# Designing a minibinder for a DUF427 protein

The target is a DUF427 domain-containing protein from Aminobacter.

Target sequence: MQTGTEELKIRTFDGTVTVTFSDAVIASTTRARVVCVEGEPDVFYIPFEDIYFEMLRAMDKNVHRPDWGMAHFWSVSAVGEAADDFMWAYLAPEPAAAAVANHGAFNPESAGISAVPAEHGIHSTALPDN

Starting minibinder: SSEALEFVLSAIEAALENGDIERAKEIFKIALEYVDASELLSEVATAIYAAAKPEDQEKLNKLFRTLREIYKEFEEERR

Computed backbone of the complex, before any changes:
């Protein structure tokens, strides 16, 4: 989880992001956002509508982040396995983090995260230079 | 308490299964007075999106945004 207090930088990822746990797909999206905090690794945030919440359980754990608000945590269980602190989200973020409202981020220690950039239209159908 | 939260969640889930969005909002608003608001919000988010179907996505996104605004107003009034 990002812990910096610098201004949040948000951009969209043009491609597909897939999150797995064990043999199960937990999330798959073409609308991920990338959150950039100076001095920290970039983190993918995935819209809730692209997350399979049926495999997730809300944890009795919240972490306050200055200027962003309260991070809520979920555990995952699938295929006879489970992990705590698998996903977090800011359900009611402060204005500085409004862009990640209704988005979940995943713990790379337990989540398999795959990001595949979009390739169509770049190499075969480019617009004229004029 | 955890027992009160489970009862409230069951009631909200039942309303959502019946397509009664207004009832779910009403229960949520009342429940904020009796259960931990942060836990309620995270459990309701989980329930909404676990039951989501592609054709319902926009309706459920709007519902959750409405519940979040109710939660924020409740938290501001508690200051």
């Amino acid at each position: 989880m990002q812990t910096g207090t610098e201004e949040l930088k948000i951009r969209t990822f043009d491609g597909t992001v897939t999150v797995t746990f064990s043999d199960a797909v937990i999330a798959s999206t073409t609308r991920a956002r990338v959150v950039c905090v100076e001095g920290e690794p970039d983190v993918f945030y995935i819209p809730f509508e692209d997350i399979y919440f049926e495999m997730l359980r809300a944890m009795d754990k919240n972490v306050h982040r200055p200027d962003w608000g309260m991070a809520h945590f979920w555990s995952v269980s699938a295929v006879g396995e489970a992990a705590d602190d698998f996903m977090w989200a800011y359900l009611a973020p402060e204005p500085a983090a409004a862009a990640v409202a209704n988005h979940g981020a995943f713990n790379p220690e337990s989540a398999g995260i795959s990001a595949v950039p979009a390739e169509h239209g770049i190499h075969s159908t480019a617009l004229p230079d004029n | 308490s955890s027992e009160a939260l489970e009862f409230v969640l069951s009631a909200i889930e039942a309303a959502l299964e019946n397509g009664d969005i207004e009832r779910a909002k009403e229960i949520f608003k009342i429940a904020l007075e009796y259960v931990d608001a942060s836990e309620l919000l995270s459990e309701v988010a989980t329930a909404i999106y676990a039951a989501a179907k592609p054709e319902d996505q926009e309706k459920l996104n709007k519902l959750f945004r409405t519940l979040r605004e109710i939660y924020k107003e409740f938290e501001e009034e508690r200051r």

All structures and binding outcomes here are computed, and none has been tested by experiment.

## Round 1

How does the binder mutation pair L41->K/Q57->E compare with the reference, the best design so far?

Prediction: It is a much poorer predicted binder, with no reliable pose. In the starting design, L41 on helix 3 packs against target L91, and Q57 on helix 4 hydrogen-bonds to target E49's backbone. Placing charge against a leucine, or one acid beside another, could be costly.

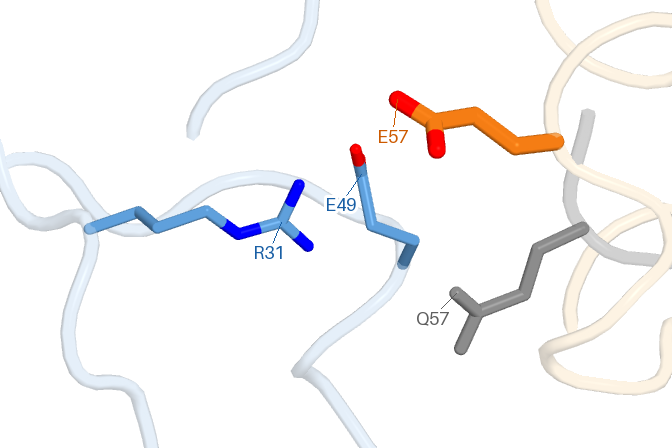
Q57->E near target R31 and E49, with the old side chain gray, the new one orange and target residues blue. Only one of the repeated predictions is pictured each time, with dashes for its possible hydrogen bonds; a bond that most other predictions lack is treated as absent in the text.

## Round 2

What happens with Y49->L/Y71->A?

Prediction: The variant is a far poorer predicted binder and cannot be placed confidently. Binder Y49 lies against target F48, E49 and F53, while binder Y71 covers target A92. Removing both rings probably sacrifices too much packing.

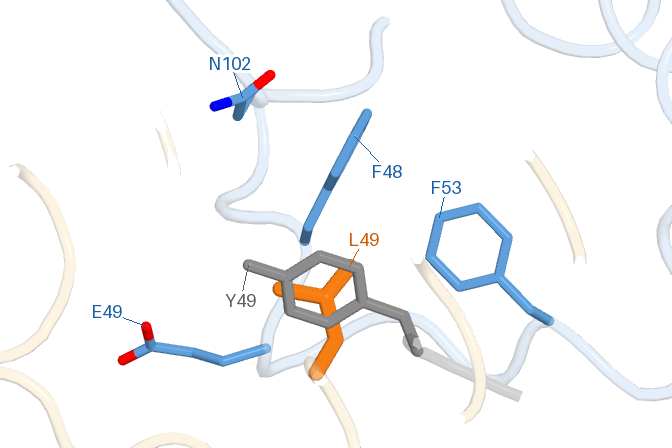
Y49->L with target F48, E49, F53 and N102.

## Round 3

How does T46->V/R68->N fare?

Prediction: This is a much poorer predicted binder, without a dependable pose. Binder T46 hydrogen-bonds to target W74, and binder R68 to target N102. Valine lacks threonine's hydroxyl and asparagine lacks arginine's reach, so either could contribute.

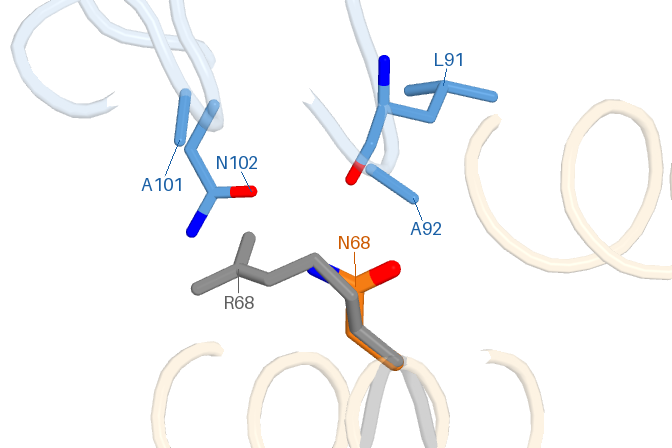
R68->N overlaid on the reference pose, near target L91, A92 and N102.

## Round 4

What does S42->Q/E43->Q do on helix 3?

Prediction: It is neither a better nor a poorer predicted binder, so the reference stays. Binder S42 touches target H72; Q42 also reaches A58, W74 and L91 and hydrogen-bonds to F73's backbone. However, binder Q43 only grazes target A58, and binder S38 loses its bond to target N62. Gains and losses may cancel.

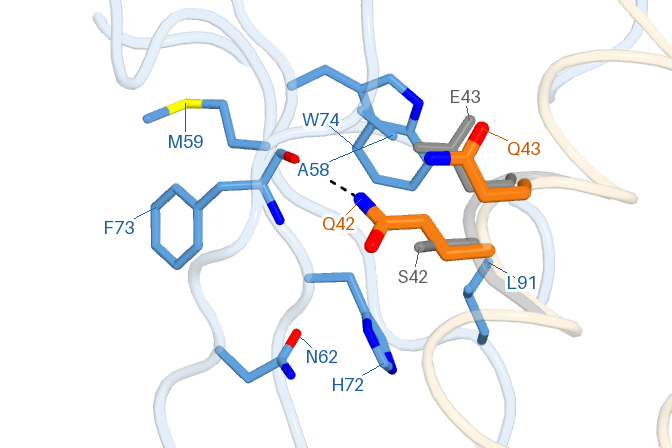
S42->Q/E43->Q with target A58, N62, H72, F73, W74 and L91.

## Round 5

Where does Y49->F/A50->T leave the design?

Prediction: A far poorer predicted binder results. Binder F49 keeps target F48 and F53 but loses E49, while binder T50 keeps target E54 but loses F53. The branched threonine may fit badly here, though this pair cannot separate the two effects.

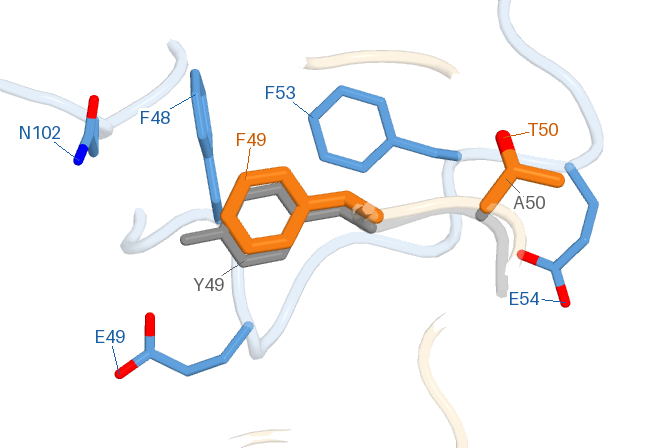
Y49->F/A50->T with target F48, E49, F53 and E54.

## Round 6

What follows from L41->Y/Y49->V?

Prediction: The design becomes a much poorer predicted binder, with an uncertain pose. Tyrosine may crowd target L91, while valine is probably too small to span target F48 and F53 as binder Y49 does.

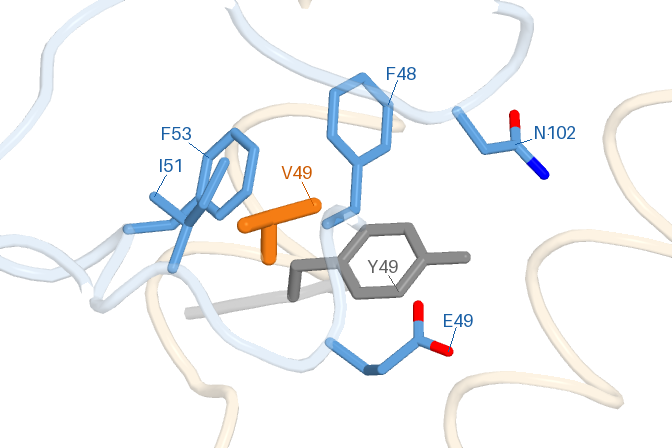
Y49->V overlaid on the reference pose, near target F48, E49 and F53.

## Round 7

And L41->Y/E43->D?

Prediction: This too is a far poorer predicted binder with no trustworthy pose. Aspartate shortens the side chain resting on target A58. Every pair replacing binder L41 has fared badly, suggesting that leucine suits target L91, but it has never changed alone.

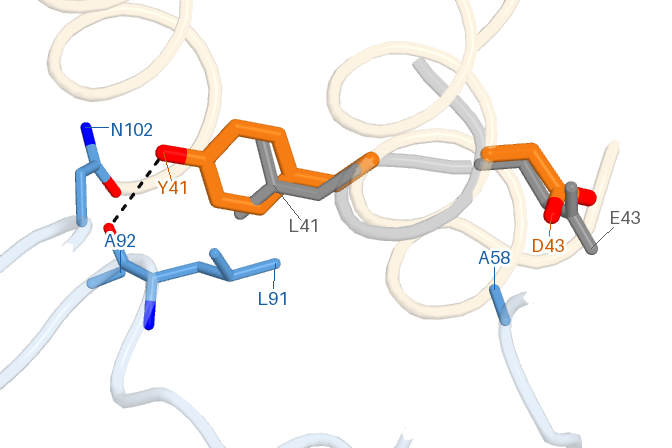
L41->Y/E43->D with target A58, L91, A92 and N102.

## Round 8

How does Q57->R/E58->K on helix 4 compare?

Prediction: It is a better predicted binder and becomes the reference. Binder R57 gives up glutamine's backbone hydrogen bond but packs against target Y52 as well as E49, and binder N61 gains a hydrogen bond to E49. Binder position 58 has no stable contact before or after. Added positive charge plausibly suits this acidic target loop, although neither mutation can take sole credit.

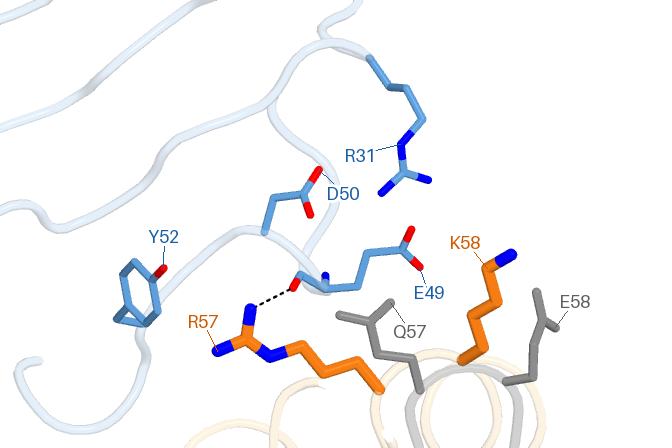
Q57->R/E58->K with target R31, E49, D50 and Y52.

## Round 9

What comes of A45->L/A50->S on helix 3?

Prediction: The pair gives a better predicted binder and is carried forward, along with R57 and K58. Binder A45 only brushes target L91, whereas L45 packs against F48, F53, W74 and L91, apparently filling a hydrophobic hollow. Binder S50 retains alanine's contact with target F53. Elsewhere, binder S42 shifts from target H72 to W74, and binder R68 gains a bond to target L91's backbone as binder K72 loses one to P93's. Leucine is the likelier cause, but is not tested alone.

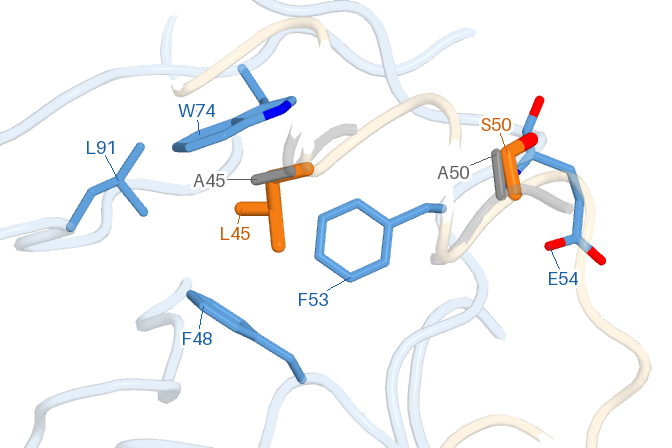
A45->L/A50->S with target F48, F53, E54, W74 and L91.

## Round 10

What is the effect of S42->Y/R57->A?

Prediction: The result is a much poorer predicted binder that finds no clear pose. Tyrosine may be too bulky beside target W74, and alanine has neither arginine's charge nor its reach toward target E49 and Y52.

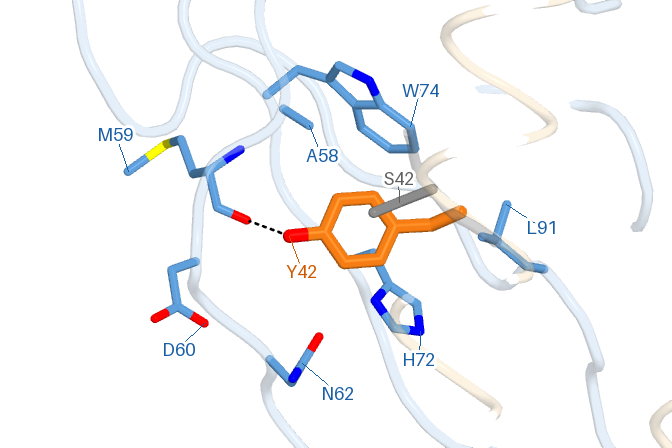
S42->Y with target A58, H72, W74 and L91.

## Round 11

How does the design respond to E43->L/N61->F?

Prediction: It turns into a far poorer predicted binder. Binder L43 hardly meets target A58, and F61 cannot form asparagine's hydrogen bond to target E49. Binder Y49 and R57 also lose E49, and S50 loses target F53, suggesting a wider loosening.

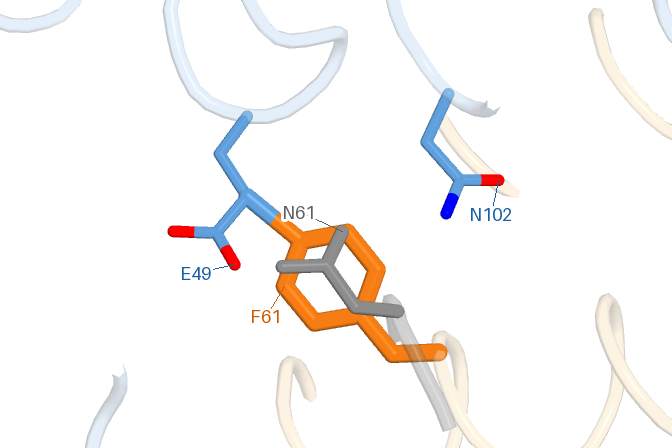
N61->F with target E49 and N102.

## Round 12

What about K58->N/N61->R?

Prediction: This variant is a much poorer predicted binder. In the current reference, binder K58 and N61 both contact target E49; neither replacement engages the target steadily, and binder R57 loses E49 too. The overall charge is unchanged, so placement seems to matter.

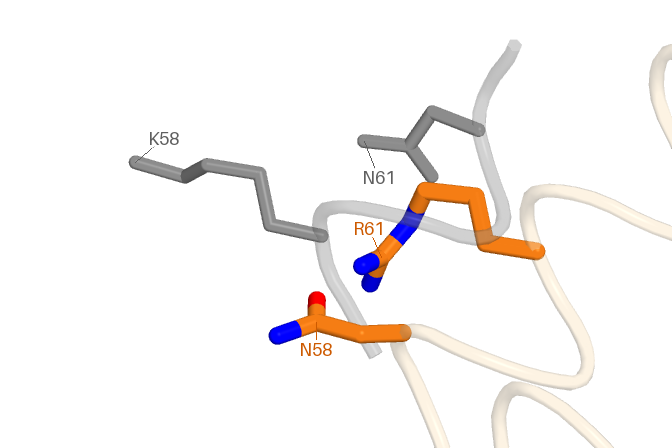
K58->N/N61->R with the old binder overlaid on the new pose and no target residue near enough to draw.

## Round 13

How does Y49->V/K72->W turn out?

Prediction: It makes a far poorer predicted binder, with no reliable placement. Valine again removes the ring facing target F48 and F53, while tryptophan may be too bulky where binder K72 rests on target A92.

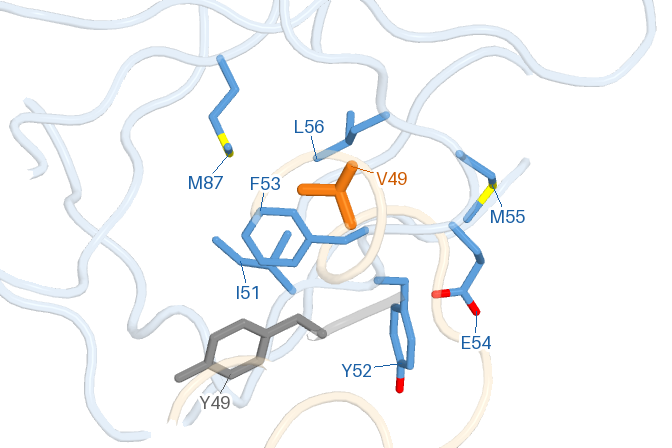
Y49->V overlaid on the reference pose, with target I51, Y52, F53 and E54.

## Round 14

What does Y49->S/R57->M bring?

Prediction: A much poorer predicted binder emerges, its pose unresolved. Serine offers little surface to target F48 and F53, and methionine brings no charge to target E49. Either change could undermine this patch.

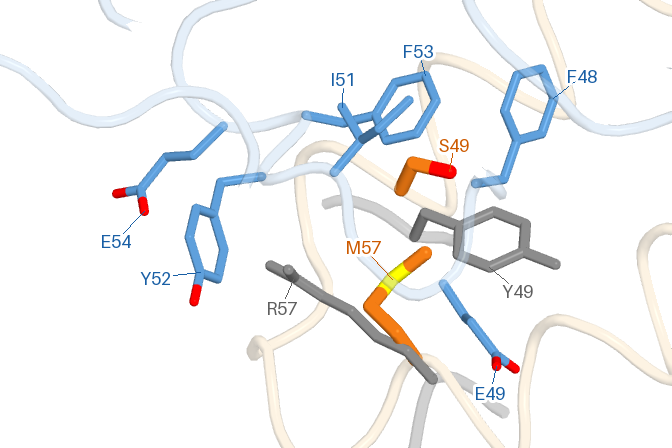
Y49->S/R57->M with target F48, E49, Y52 and F53.

## Round 15

Where does R57->K/R68->I stand?

Prediction: It is a far poorer predicted binder. Binder K57 keeps target E49 but loses Y52, perhaps because it lacks arginine's flat guanidinium group. Binder I68 packs on target L91, giving up contact with A92 and hydrogen bonds to N102 and L91's backbone. Their separate costs are unknown.

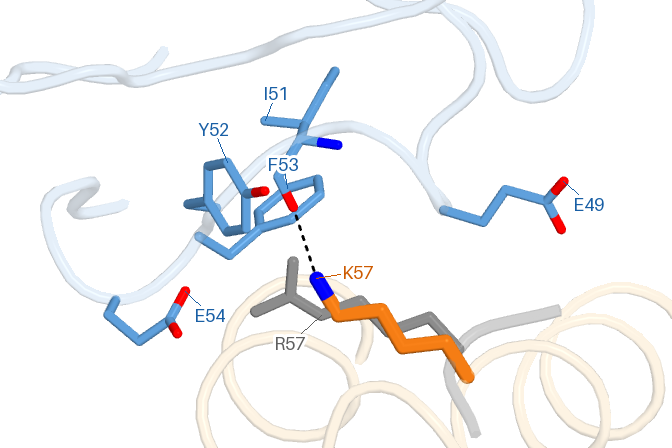
R57->K with target E49, Y52 and F53.

## Round 16

What happens with S50->Y/R68->H?

Prediction: The pair yields a much poorer predicted binder, lacking a credible pose. Tyrosine may crowd target F53, where alanine and serine fit, and histidine may sit awkwardly against the target's L91–A92 loop.

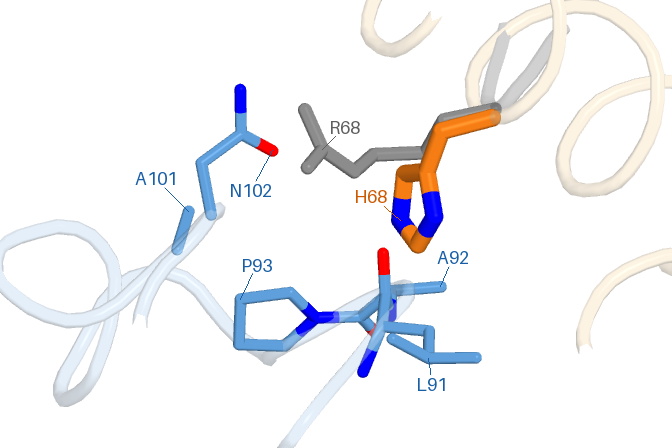
R68->H overlaid on the reference pose, near target L91, A92 and N102.

## Round 17

How does K58->M/N61->F compare?

Prediction: Here is another far poorer predicted binder. Both new side chains lose target E49, and binder S50, R57 and F64 lose target F53, Y52 and F48, respectively. Binder R68 gains a bond to target A101's backbone, but hydrophobic residues appear ill-suited to facing E49.

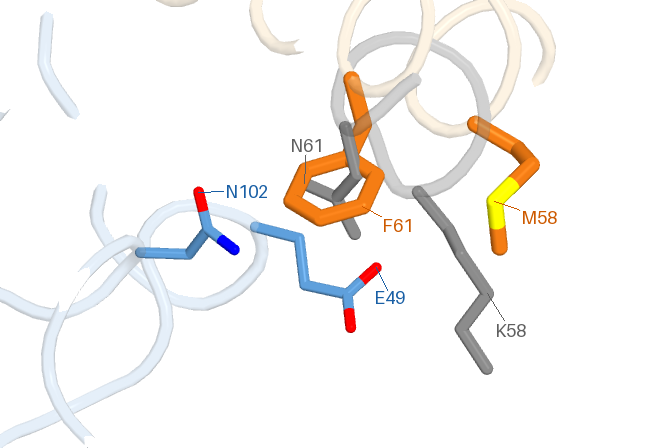
K58->M/N61->F with target E49 and N102.

## Round 18

What results from Y49->F/R68->V?

Prediction: It is about as good a predicted binder as the reference, which stays. Binder F49 keeps target F48 and F53 while losing E49. Binder V68 keeps target A92 without arginine's hydrogen bonds, and new contacts from binder R65 to target N102 and S42 to H72 may compensate. Neither the tyrosine hydroxyl nor R68 seems essential here. This casts suspicion on T50 in round 5, although that reference was different.

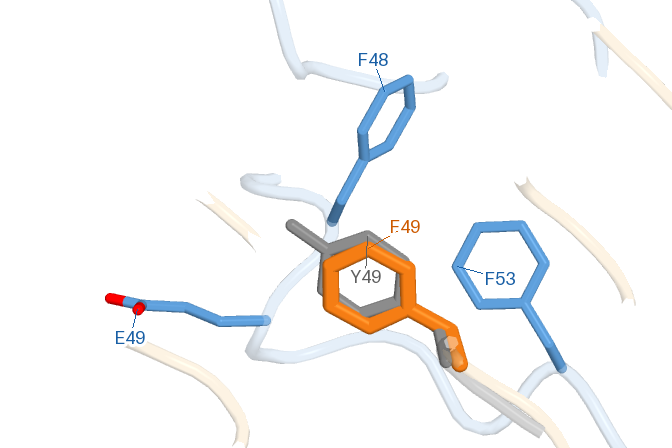
Y49->F with target F48, E49 and F53.

## What this target wants

The best design comes from round 9 and carries A45->L/A50->S/Q57->R/E58->K. It is a better predicted binder than the start, with a confidently modeled interface.

Final sequence: SSEALEFVLSAIEAALENGDIERAKEIFKIALEYVDASELLSEVLTAIYSAAKPEDRKKLNKLFRTLREIYKEFEEERR

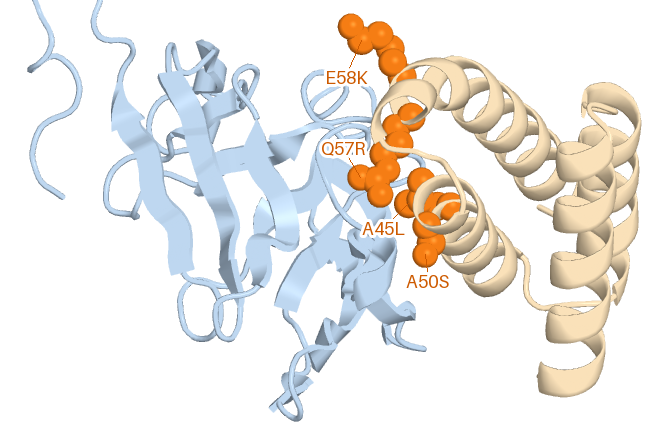
The final complex, with the target pale blue, the binder pale orange and side chains that differ from the start as orange spheres.

The predictions favor a hydrophobic core on binder helix 3: L45 among target F48, F53, W74 and L91, an aromatic ring at 49, and L41 against target L91. Around it, they favor a small residue at binder position 50 and retaining T46's hydrogen bond to target W74.

On helix 4, they favor R57, K58 and N61 around target E49, with the arginine also reaching target Y52. Binder F64, R68, Y71 and K72 cover the target's L91–A92 loop, though valine can serve at 68 alongside F49.

The models argue against nonaromatic residues at binder position 49, bulk at 50, and acidic or hydrophobic replacements facing target E49. Because all mutations come in pairs, these preferences for individual positions remain inferences.